User: The target is a SnoaL-like domain-containing protein from Betaproteobacteria: MNLMVTIPQHGKAGELHDMRTFLADVDQFFVIEAWRVQVEECLGEGALSIEKRSGADATMSDREFRAAYEGIYQTIDGSFVGMQGGVQKCSLLAVDSTCWEISGSVEFERHMVSRYGSWPTTR

The starting nanobody, numbered sequentially along its chain, is: QVQLQESGGGLVQAGGSLRLSCAASGNISRIYGMGWYRQAPGKEREFVAAILDNGSTHYADSVKGRFTISRDNAKNTVYLQMNSLKPEDTAVYYCASSSRGYWGQGTQVTVSS

Predicted complex (target, then binder):
Amino acid sequence: MNLMVTIPQHGKAGELHDMRTFLADVDQFFVIEAWRVQVEECLGEGALSIEKRSGADATMSDREFRAAYEGIYQTIDGSFVGMQGGVQKCSLLAVDSTCWEISGSVEFERHMVSRYGSWPTTR
Amino acid sequence: QVQLQESGGGLVQAGGSLRLSCAASGNISRIYGMGWYRQAPGKEREFVAAILDNGSTHYADSVKGRFTISRDNAKNTVYLQMNSLKPEDTAVYYCASSSRGYWGQGTQVTVSS
Repeated sequence: MNLMVTIPQHGKAGELHDMRTFLADVDQFFVIEAWRVQVEECLGEGALSIEKRSGADATMSDREFRAAYEGIYQTIDGSFVGMQGGVQKCSLLAVDSTCWEISGSVEFERHMVSRYGSWPTTR
Repeated sequence: QVQLQESGGGLVQAGGSLRLSCAASGNISRIYGMGWYRQAPGKEREFVAAILDNGSTHYADSVKGRFTISRDNAKNTVYLQMNSLKPEDTAVYYCASSSRGYWGQGTQVTVSS
């Protein structure tokens, strides 16, 4: 019964929330060993490198992912699945640079909504 | 579609300045941020600077303190002010809305010693 939650990419004060932002939140709830990364469009220092890998279902160690995504400032469309022991623990999906669809545990999802707010109700 | 047009490149002596412009036209509602990249002969294209939709700016270490990116929203134009130019800055400079988004055709910057 874990529901997906949706949060805005842009905060009320003009913050731009991206994976660089969320990794600290993920660390509070999960021990992630690897990330499955599919990025279709992003902007940043490592954007060209990350997108080359996205033509295949790229799996990176957590350390490798953090290094690669340090230079990515804005994800327009991309999917990030955090894994431990080959098991998916969380999923974060950037949608059209407007919102993030986030799933994991109920506690993680509640935390993300509490910290970043909810994106408007979808129907 | 979106078209991006760079201008302002040229030949300049080391220590000099240039200002590049990137004008966006077309269906610009899909432009979330703008960046500058450059490619020197024999090298891979590399990131230079970006201005995001929230107005924040980011720079490659090699240009911090010398280059400034800015945006004029009324003109849908992004600028790259390049000061204290070095021969190492010689490259074709491209503007882009994102990595797989829209790219300009490039403008040559040549810095002579």

Advisor: All structures and binding effects here are computed predictions that only experiments could confirm.

User: Evaluate the effect of the binder mutation p.Ser99Ala on affinity.

Advisor: Predicted affinity decreases. In CDR3, Ser99 hydrogen-bonds to the backbone of target Cys42 through both its backbone and its hydroxyl. The variant has no reliable pose, perhaps for lack of that hydroxyl. The starting design remains the parent until a variant beats it.

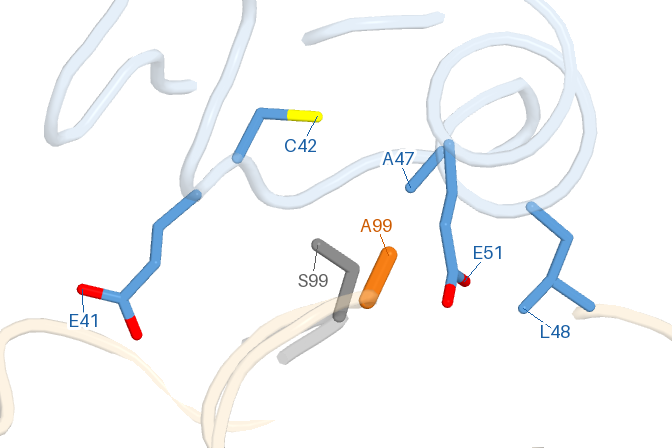
Close-up of p.Ser99Ala, with the old side chain gray, the new one orange, and target residues including Cys42 and Ala47 blue. These views use one predicted model apiece and draw its polar contacts as dashes; the text follows the consensus of the predictions, so the two can differ.

User: Is p.Leu52Trp + p.Ser98Ile harmful or helpful?

Advisor: Very harmful, by prediction. Leu52 in CDR2 rests against target Leu16, Leu43 and Tyr73, while Ser98 in CDR3 hydrogen-bonds to target Glu41. No dependable pose emerges. Tryptophan may crowd its site and isoleucine lacks a hydroxyl, but their effects cannot be separated.

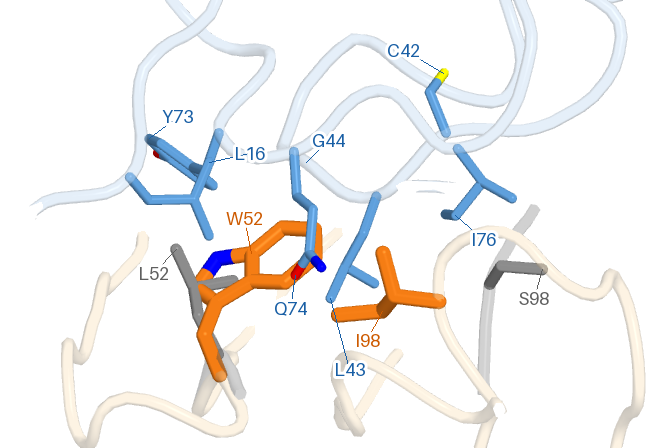
p.Leu52Trp + p.Ser98Ile overlaid on the parent's pose, near target Leu16, Leu43 and Tyr73.

User: Rate p.His58Ile + p.Ser99His as positive, negative, or null for affinity.

Advisor: Strongly negative, as modelled. The mutations replace a CDR2 ring lying against target Tyr73 and enlarge the small residue beside target Cys42. Either could explain why the variant cannot be placed reliably.

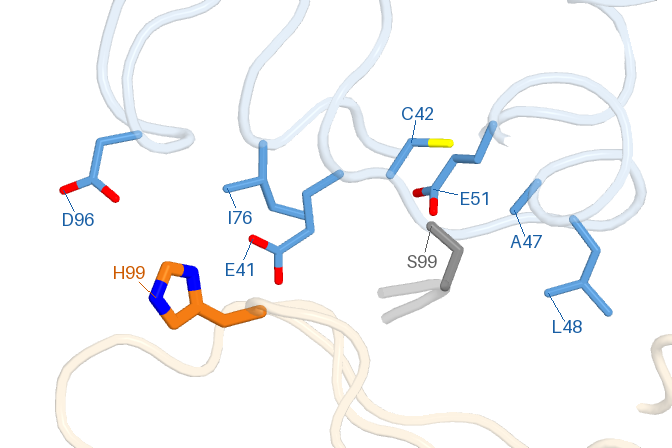
p.Ser99His overlaid on the parent's pose, near target Cys42 and Ala47.

User: Does p.Asp53Asn + p.Asn54Pro hold the target more firmly than the parent?

Advisor: No, far less firmly, the prediction says. In CDR2, Asp53 hydrogen-bonds to target His10 and Gln74, and Asn54 to the backbone of target Gly14. The variant's pose is uncertain. Losing the charge could matter, as could proline's rigidity and inability to donate a hydrogen bond.

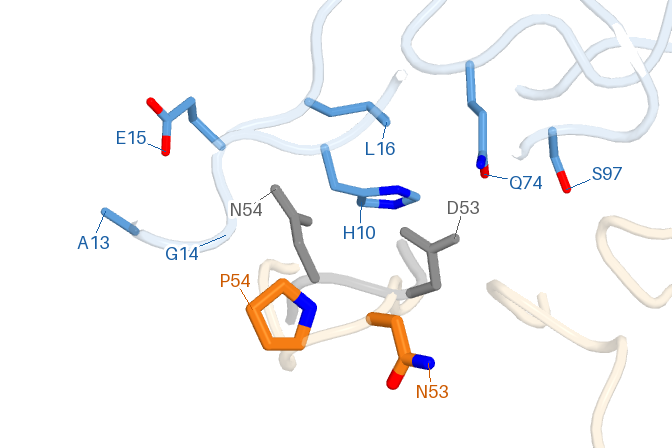
p.Asp53Asn + p.Asn54Pro with target His10, Gly14 and Gln74.

User: Evaluate p.Tyr32Asn + p.Gly101His.

Advisor: Computed affinity decreases sharply. Tyr32 in CDR1 lies against target Ile76, Asp96 and Ser97 and hydrogen-bonds to that aspartate, whereas Gly101 in CDR3 only grazes target Glu41. No clear pose remains. Losing the ring is a plausible cause, though histidine may contribute.

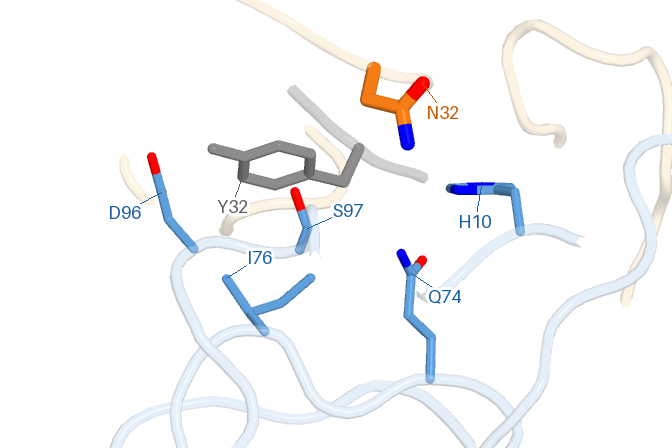
p.Tyr32Asn with target Ile76, Asp96 and Ser97.

User: Does p.Arg30Gln harm or help?

Advisor: It is predicted to harm greatly. Arg30 in CDR1 forms a salt bridge with target Asp96. Neutral glutamine cannot, which may be why no trustworthy pose emerges.

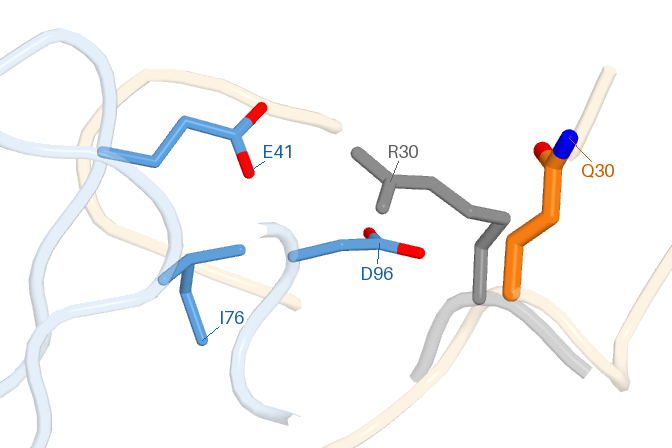
p.Arg30Gln with target Glu41, Ile76 and Asp96.

User: Rate p.Gly33Leu for affinity.

Advisor: Strongly negative, by prediction. Gly33 in CDR1 brushes target Leu43 and Gln74. The variant's placement is unresolved, and there may simply be no room for leucine.

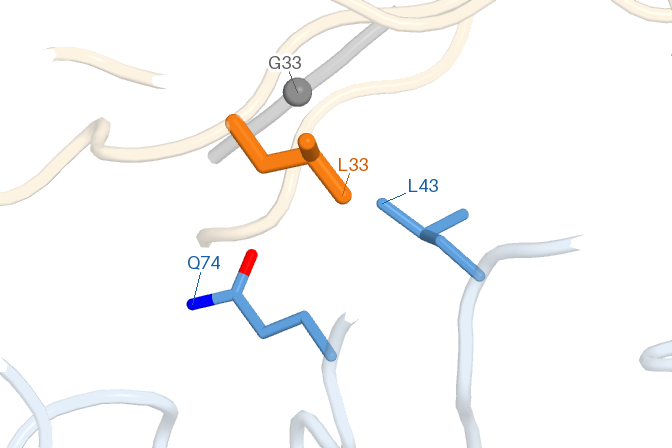
p.Gly33Leu with target Leu43 and Gln74.

User: I'm curious whether p.Leu52Phe + p.Asp53Glu binds more firmly.

Advisor: No, much less firmly, as computed. Both CDR2 residues keep their chemical character but grow, one beside target Leu43 and Tyr73, the other beside target His10 and Gln74. The fit may be tight, though without a reliable pose or single mutations the cause stays open.

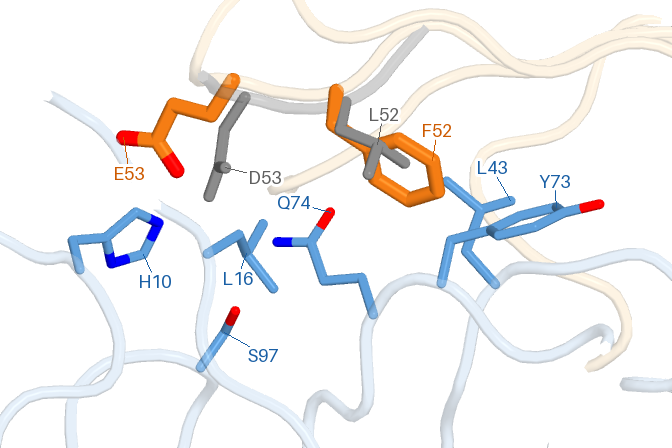
p.Leu52Phe + p.Asp53Glu overlaid on the parent's pose, near target His10, Tyr73 and Gln74.

User: Evaluate p.Ser97Arg + p.Ser99Ala.

Advisor: Predicted affinity increases, and this variant becomes the parent. In CDR3, Ser97 hardly reaches target Leu43, whereas Arg97 forms a salt bridge with target Glu41. Binder Ala99 keeps the backbone bond to target Cys42 and nestles against target Ala47 and Leu48. Elsewhere in the binder, Arg30 gains hydrogen bonds while Tyr32 and Asn54 lose some packing. Since p.Ser99Ala alone fares worse, the arginine probably drives the gain.

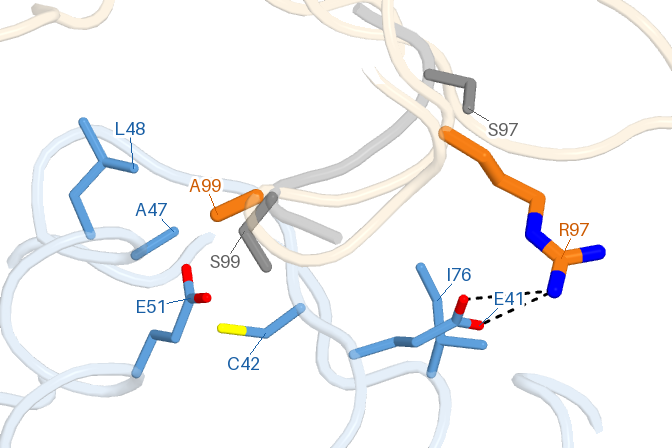
p.Ser97Arg + p.Ser99Ala with target Glu41, Cys42, Ala47 and Leu48.

User: Is p.Leu52Tyr harmful or helpful on this parent?

Advisor: Neither, apparently: predicted binding is about the same, so leucine stays. Tyrosine keeps the contacts with target Leu43 and Tyr73 and adds Leu16 and Gln74. Losses may offset this, as binder Tyr32 gives up its hydrogen bond to target Asp96 and binder Phe47 leaves target Tyr73.

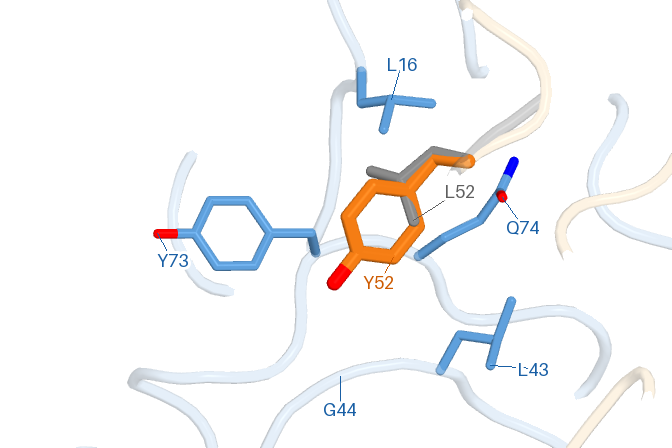
p.Leu52Tyr with target Leu16, Leu43, Tyr73 and Gln74.

User: Rate p.Asn54Asp.

Advisor: Negative, as modelled. Asparagine's amide can donate a hydrogen bond to the backbone of target Gly14. Aspartate cannot, and only skims the surface, which probably explains the decline. Binder Tyr32 also loses its bond to target Asp96.

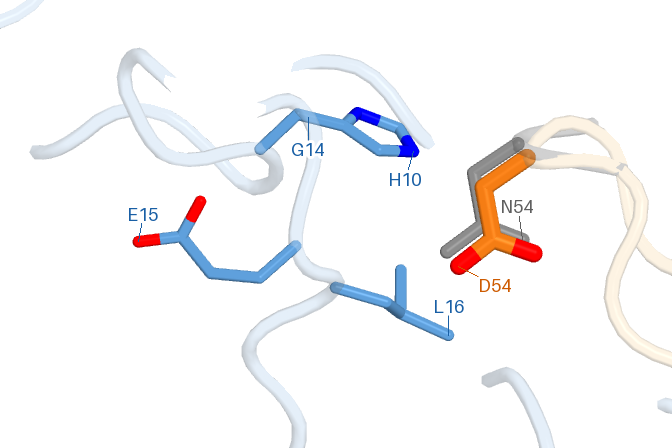
p.Asn54Asp with target Gly14 and Leu16.

User: Does p.Gly35Phe leave the target bound more firmly?

Advisor: No, less firmly, by prediction. Gly35 in CDR1 scarcely meets target Leu43. Phenylalanine packs against it, and binder Tyr32 regains contact with target Ile76, so the contacts do not explain the result.

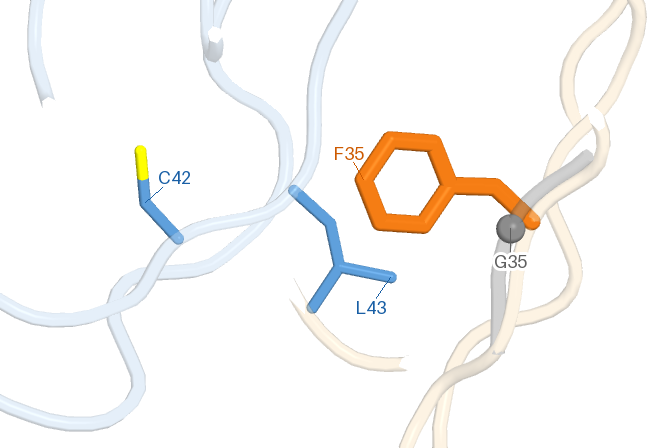
p.Gly35Phe with target Cys42 and Leu43.

User: Evaluate p.Asp53Phe.

Advisor: Expected affinity decreases. Phenylalanine still leans on target His10 but cannot make aspartate's hydrogen bonds to target His10 and Gln74. Binder Arg30 also loses its bonds to target Asp96 and Ser97. New contacts from binder Ile31 seem insufficient to compensate.

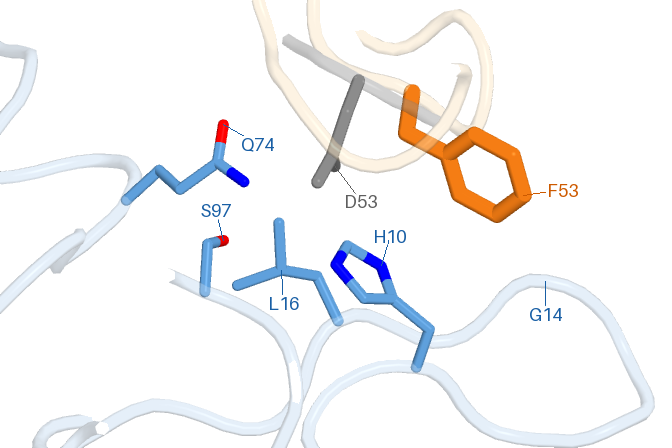
p.Asp53Phe with target His10, Gln74 and Ser97.

User: Is p.Met34Leu + p.Asn54Gly harmful or helpful?

Advisor: Very harmful, as computed. CDR1 position 34 only grazes target Leu43 with either residue, while binder Gly54 loses the bond to target Gly14 and makes no lasting contact. That suggests the glycine is responsible, but an effect of leucine within the nanobody cannot be excluded.

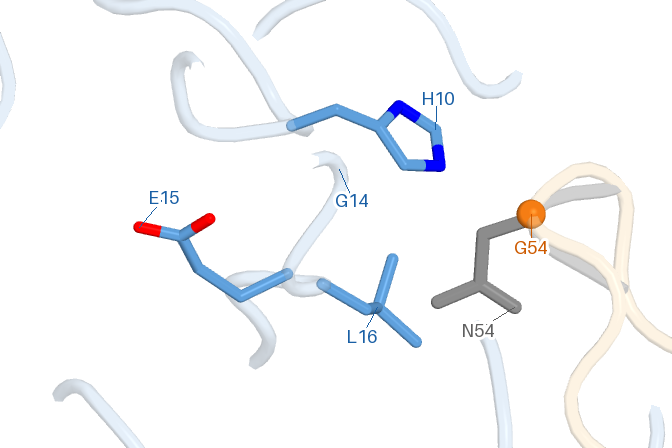
p.Asn54Gly with target Gly14 and Leu16.

User: Rate p.Leu52Ile.

Advisor: Positive, by prediction, so it joins Arg97 and Ala99 in the parent. Isoleucine keeps target Tyr73 and trades target Leu43 for Leu16 and Gln74. Binder Asp53 gains packing and a backbone hydrogen bond with target Gln74, and binder Tyr37 bonds to the backbone of target Gly44. Losses include binder Arg30's salt bridge and binder Asp53's bond to target His10. Tyrosine reaches the same new neighbors without benefit, so isoleucine's compact shape, branched near the backbone, may be what seats the loop better.

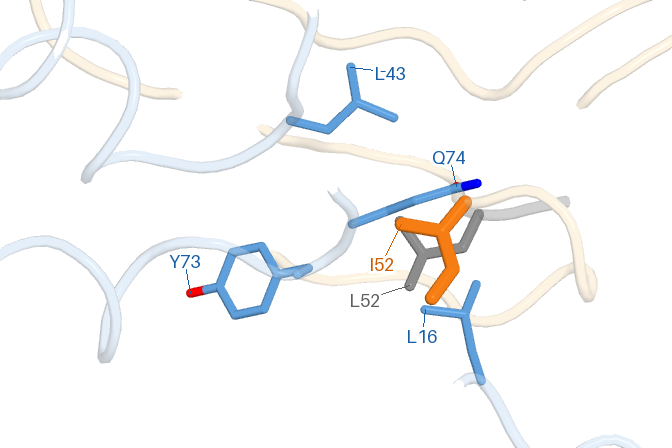
p.Leu52Ile with target Leu16, Leu43, Tyr73 and Gln74.

User: I'm curious whether p.Gly101Arg binds more firmly than this parent.

Advisor: No, less firmly, as modelled. The backbone of binder Gly101 now hydrogen-bonds to target Glu51, whereas arginine finds no stable partner despite the nearby glutamates. Binder Ala99 also loses its current contacts with target Val39 and Glu40, suggesting that CDR3 needs glycine's flexibility to sit this way.

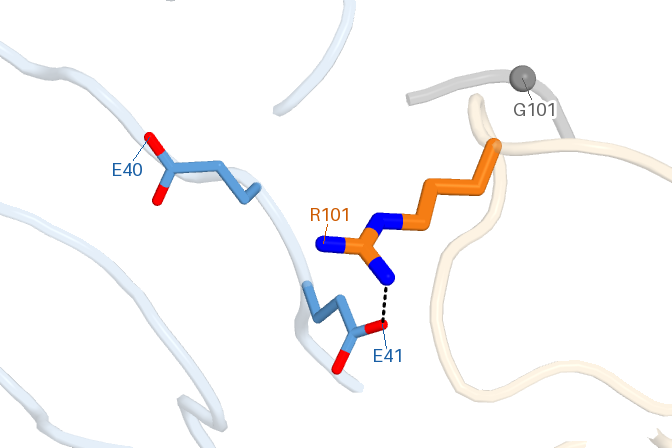
p.Gly101Arg near target Glu40 and Glu41, with the parent overlaid on the variant's pose.

User: Evaluate p.Asn54Thr.

Advisor: Predicted affinity decreases greatly. Threonine touches target Leu16 but loses the bond to target Gly14, perhaps because it is too short. Some contacts return elsewhere, while the binder's framework residues Glu44 and Arg45 let go of target Lys52 and Leu48, respectively.

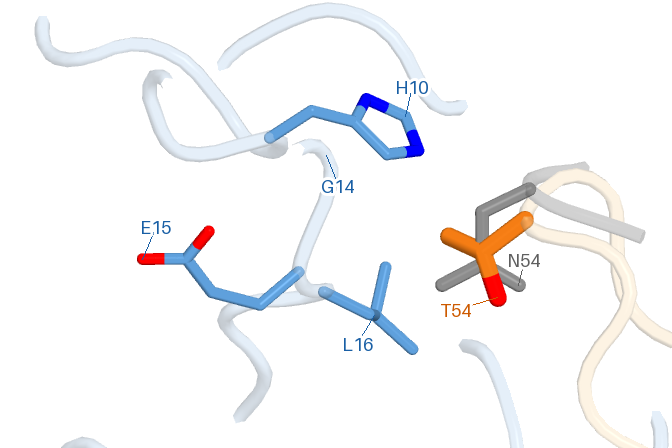
p.Asn54Thr with target Gly14 and Leu16.

User: Is p.Ala50Leu + p.Asp53Gly harmful or helpful?

Advisor: Very harmful, the prediction suggests. In CDR2, Leu50 packs against target Leu43 and Tyr73, where alanine makes little contact, but Gly53 gives up hydrogen bonds to target Gln74 and Ser97. The pose shifts, and binder Arg30, Tyr37 and Phe47 lose contacts. Added bulk, a lost anchor or both could be responsible.

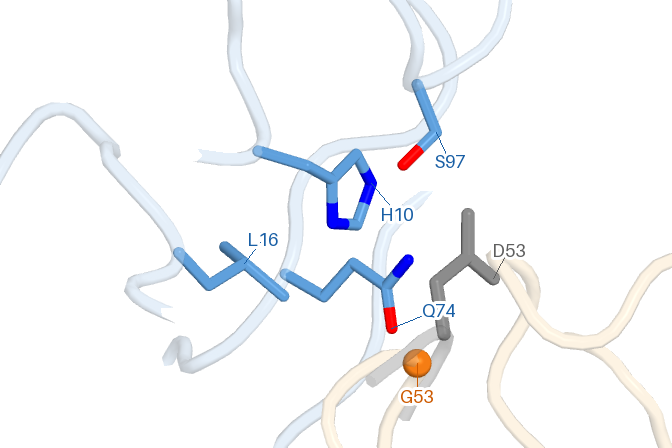
p.Asp53Gly with target His10, Gln74 and Ser97.

User: Rate p.His58Leu.

Advisor: Strongly negative, as computed. Binder His58 rests against target Tyr73, and with leucine no reliable pose emerges. The earlier variant with isoleucine here also fares badly, so a flat, polar ring may suit this spot better than an aliphatic chain.

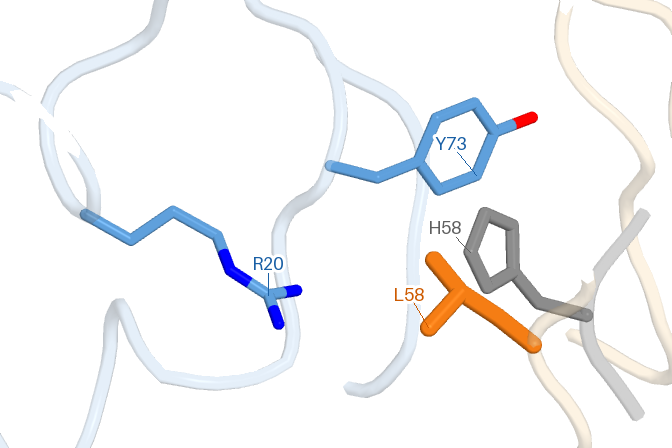
p.His58Leu with target Arg20 and Tyr73.

User: Which design is best overall?

Advisor: The one carrying p.Leu52Ile + p.Ser97Arg + p.Ser99Ala, which has a confidently modelled interface and is predicted to bind far better than the start: QVQLQESGGGLVQAGGSLRLSCAASGNISRIYGMGWYRQAPGKEREFVAAIIDNGSTHYADSVKGRFTISRDNAKNTVYLQMNSLKPEDTAVYYCARSARGYWGQGTQVTVSS

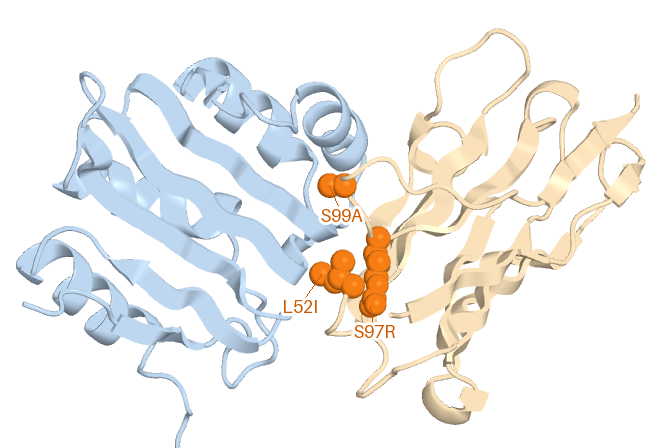
The final complex, with the target pale blue, the binder pale orange and the mutated side chains as orange spheres.

User: What does this target want from a binder?

Advisor: The predictions favor a closely fitted CDR2: compact, hydrophobic Ile52 against target Leu16, Tyr73 and Gln74; Asp53 hydrogen-bonding to target Gln74 and Ser97; Asn54 donating to target Gly14; and the His58 ring on target Tyr73.

In CDR3, they favor positively charged Arg97 opposite target Glu41, with small Ala99 and Gly101 bonding through their backbones to target Glu40 and Glu51. In CDR1, they favor keeping Arg30 and aromatic Tyr32 at target Asp96. Binder Arg100 pairs with target Glu40, and framework Tyr37, Phe47 and Trp103 cover the patch around target Gly44 and Leu48, though no variant tests them.

The predictions argue against bulky replacements for binder glycines 33, 35 and 101, and against trading the polar side chains at 53, 54 and 58 for hydrophobic ones. Extra packing alone does not reliably improve predicted binding.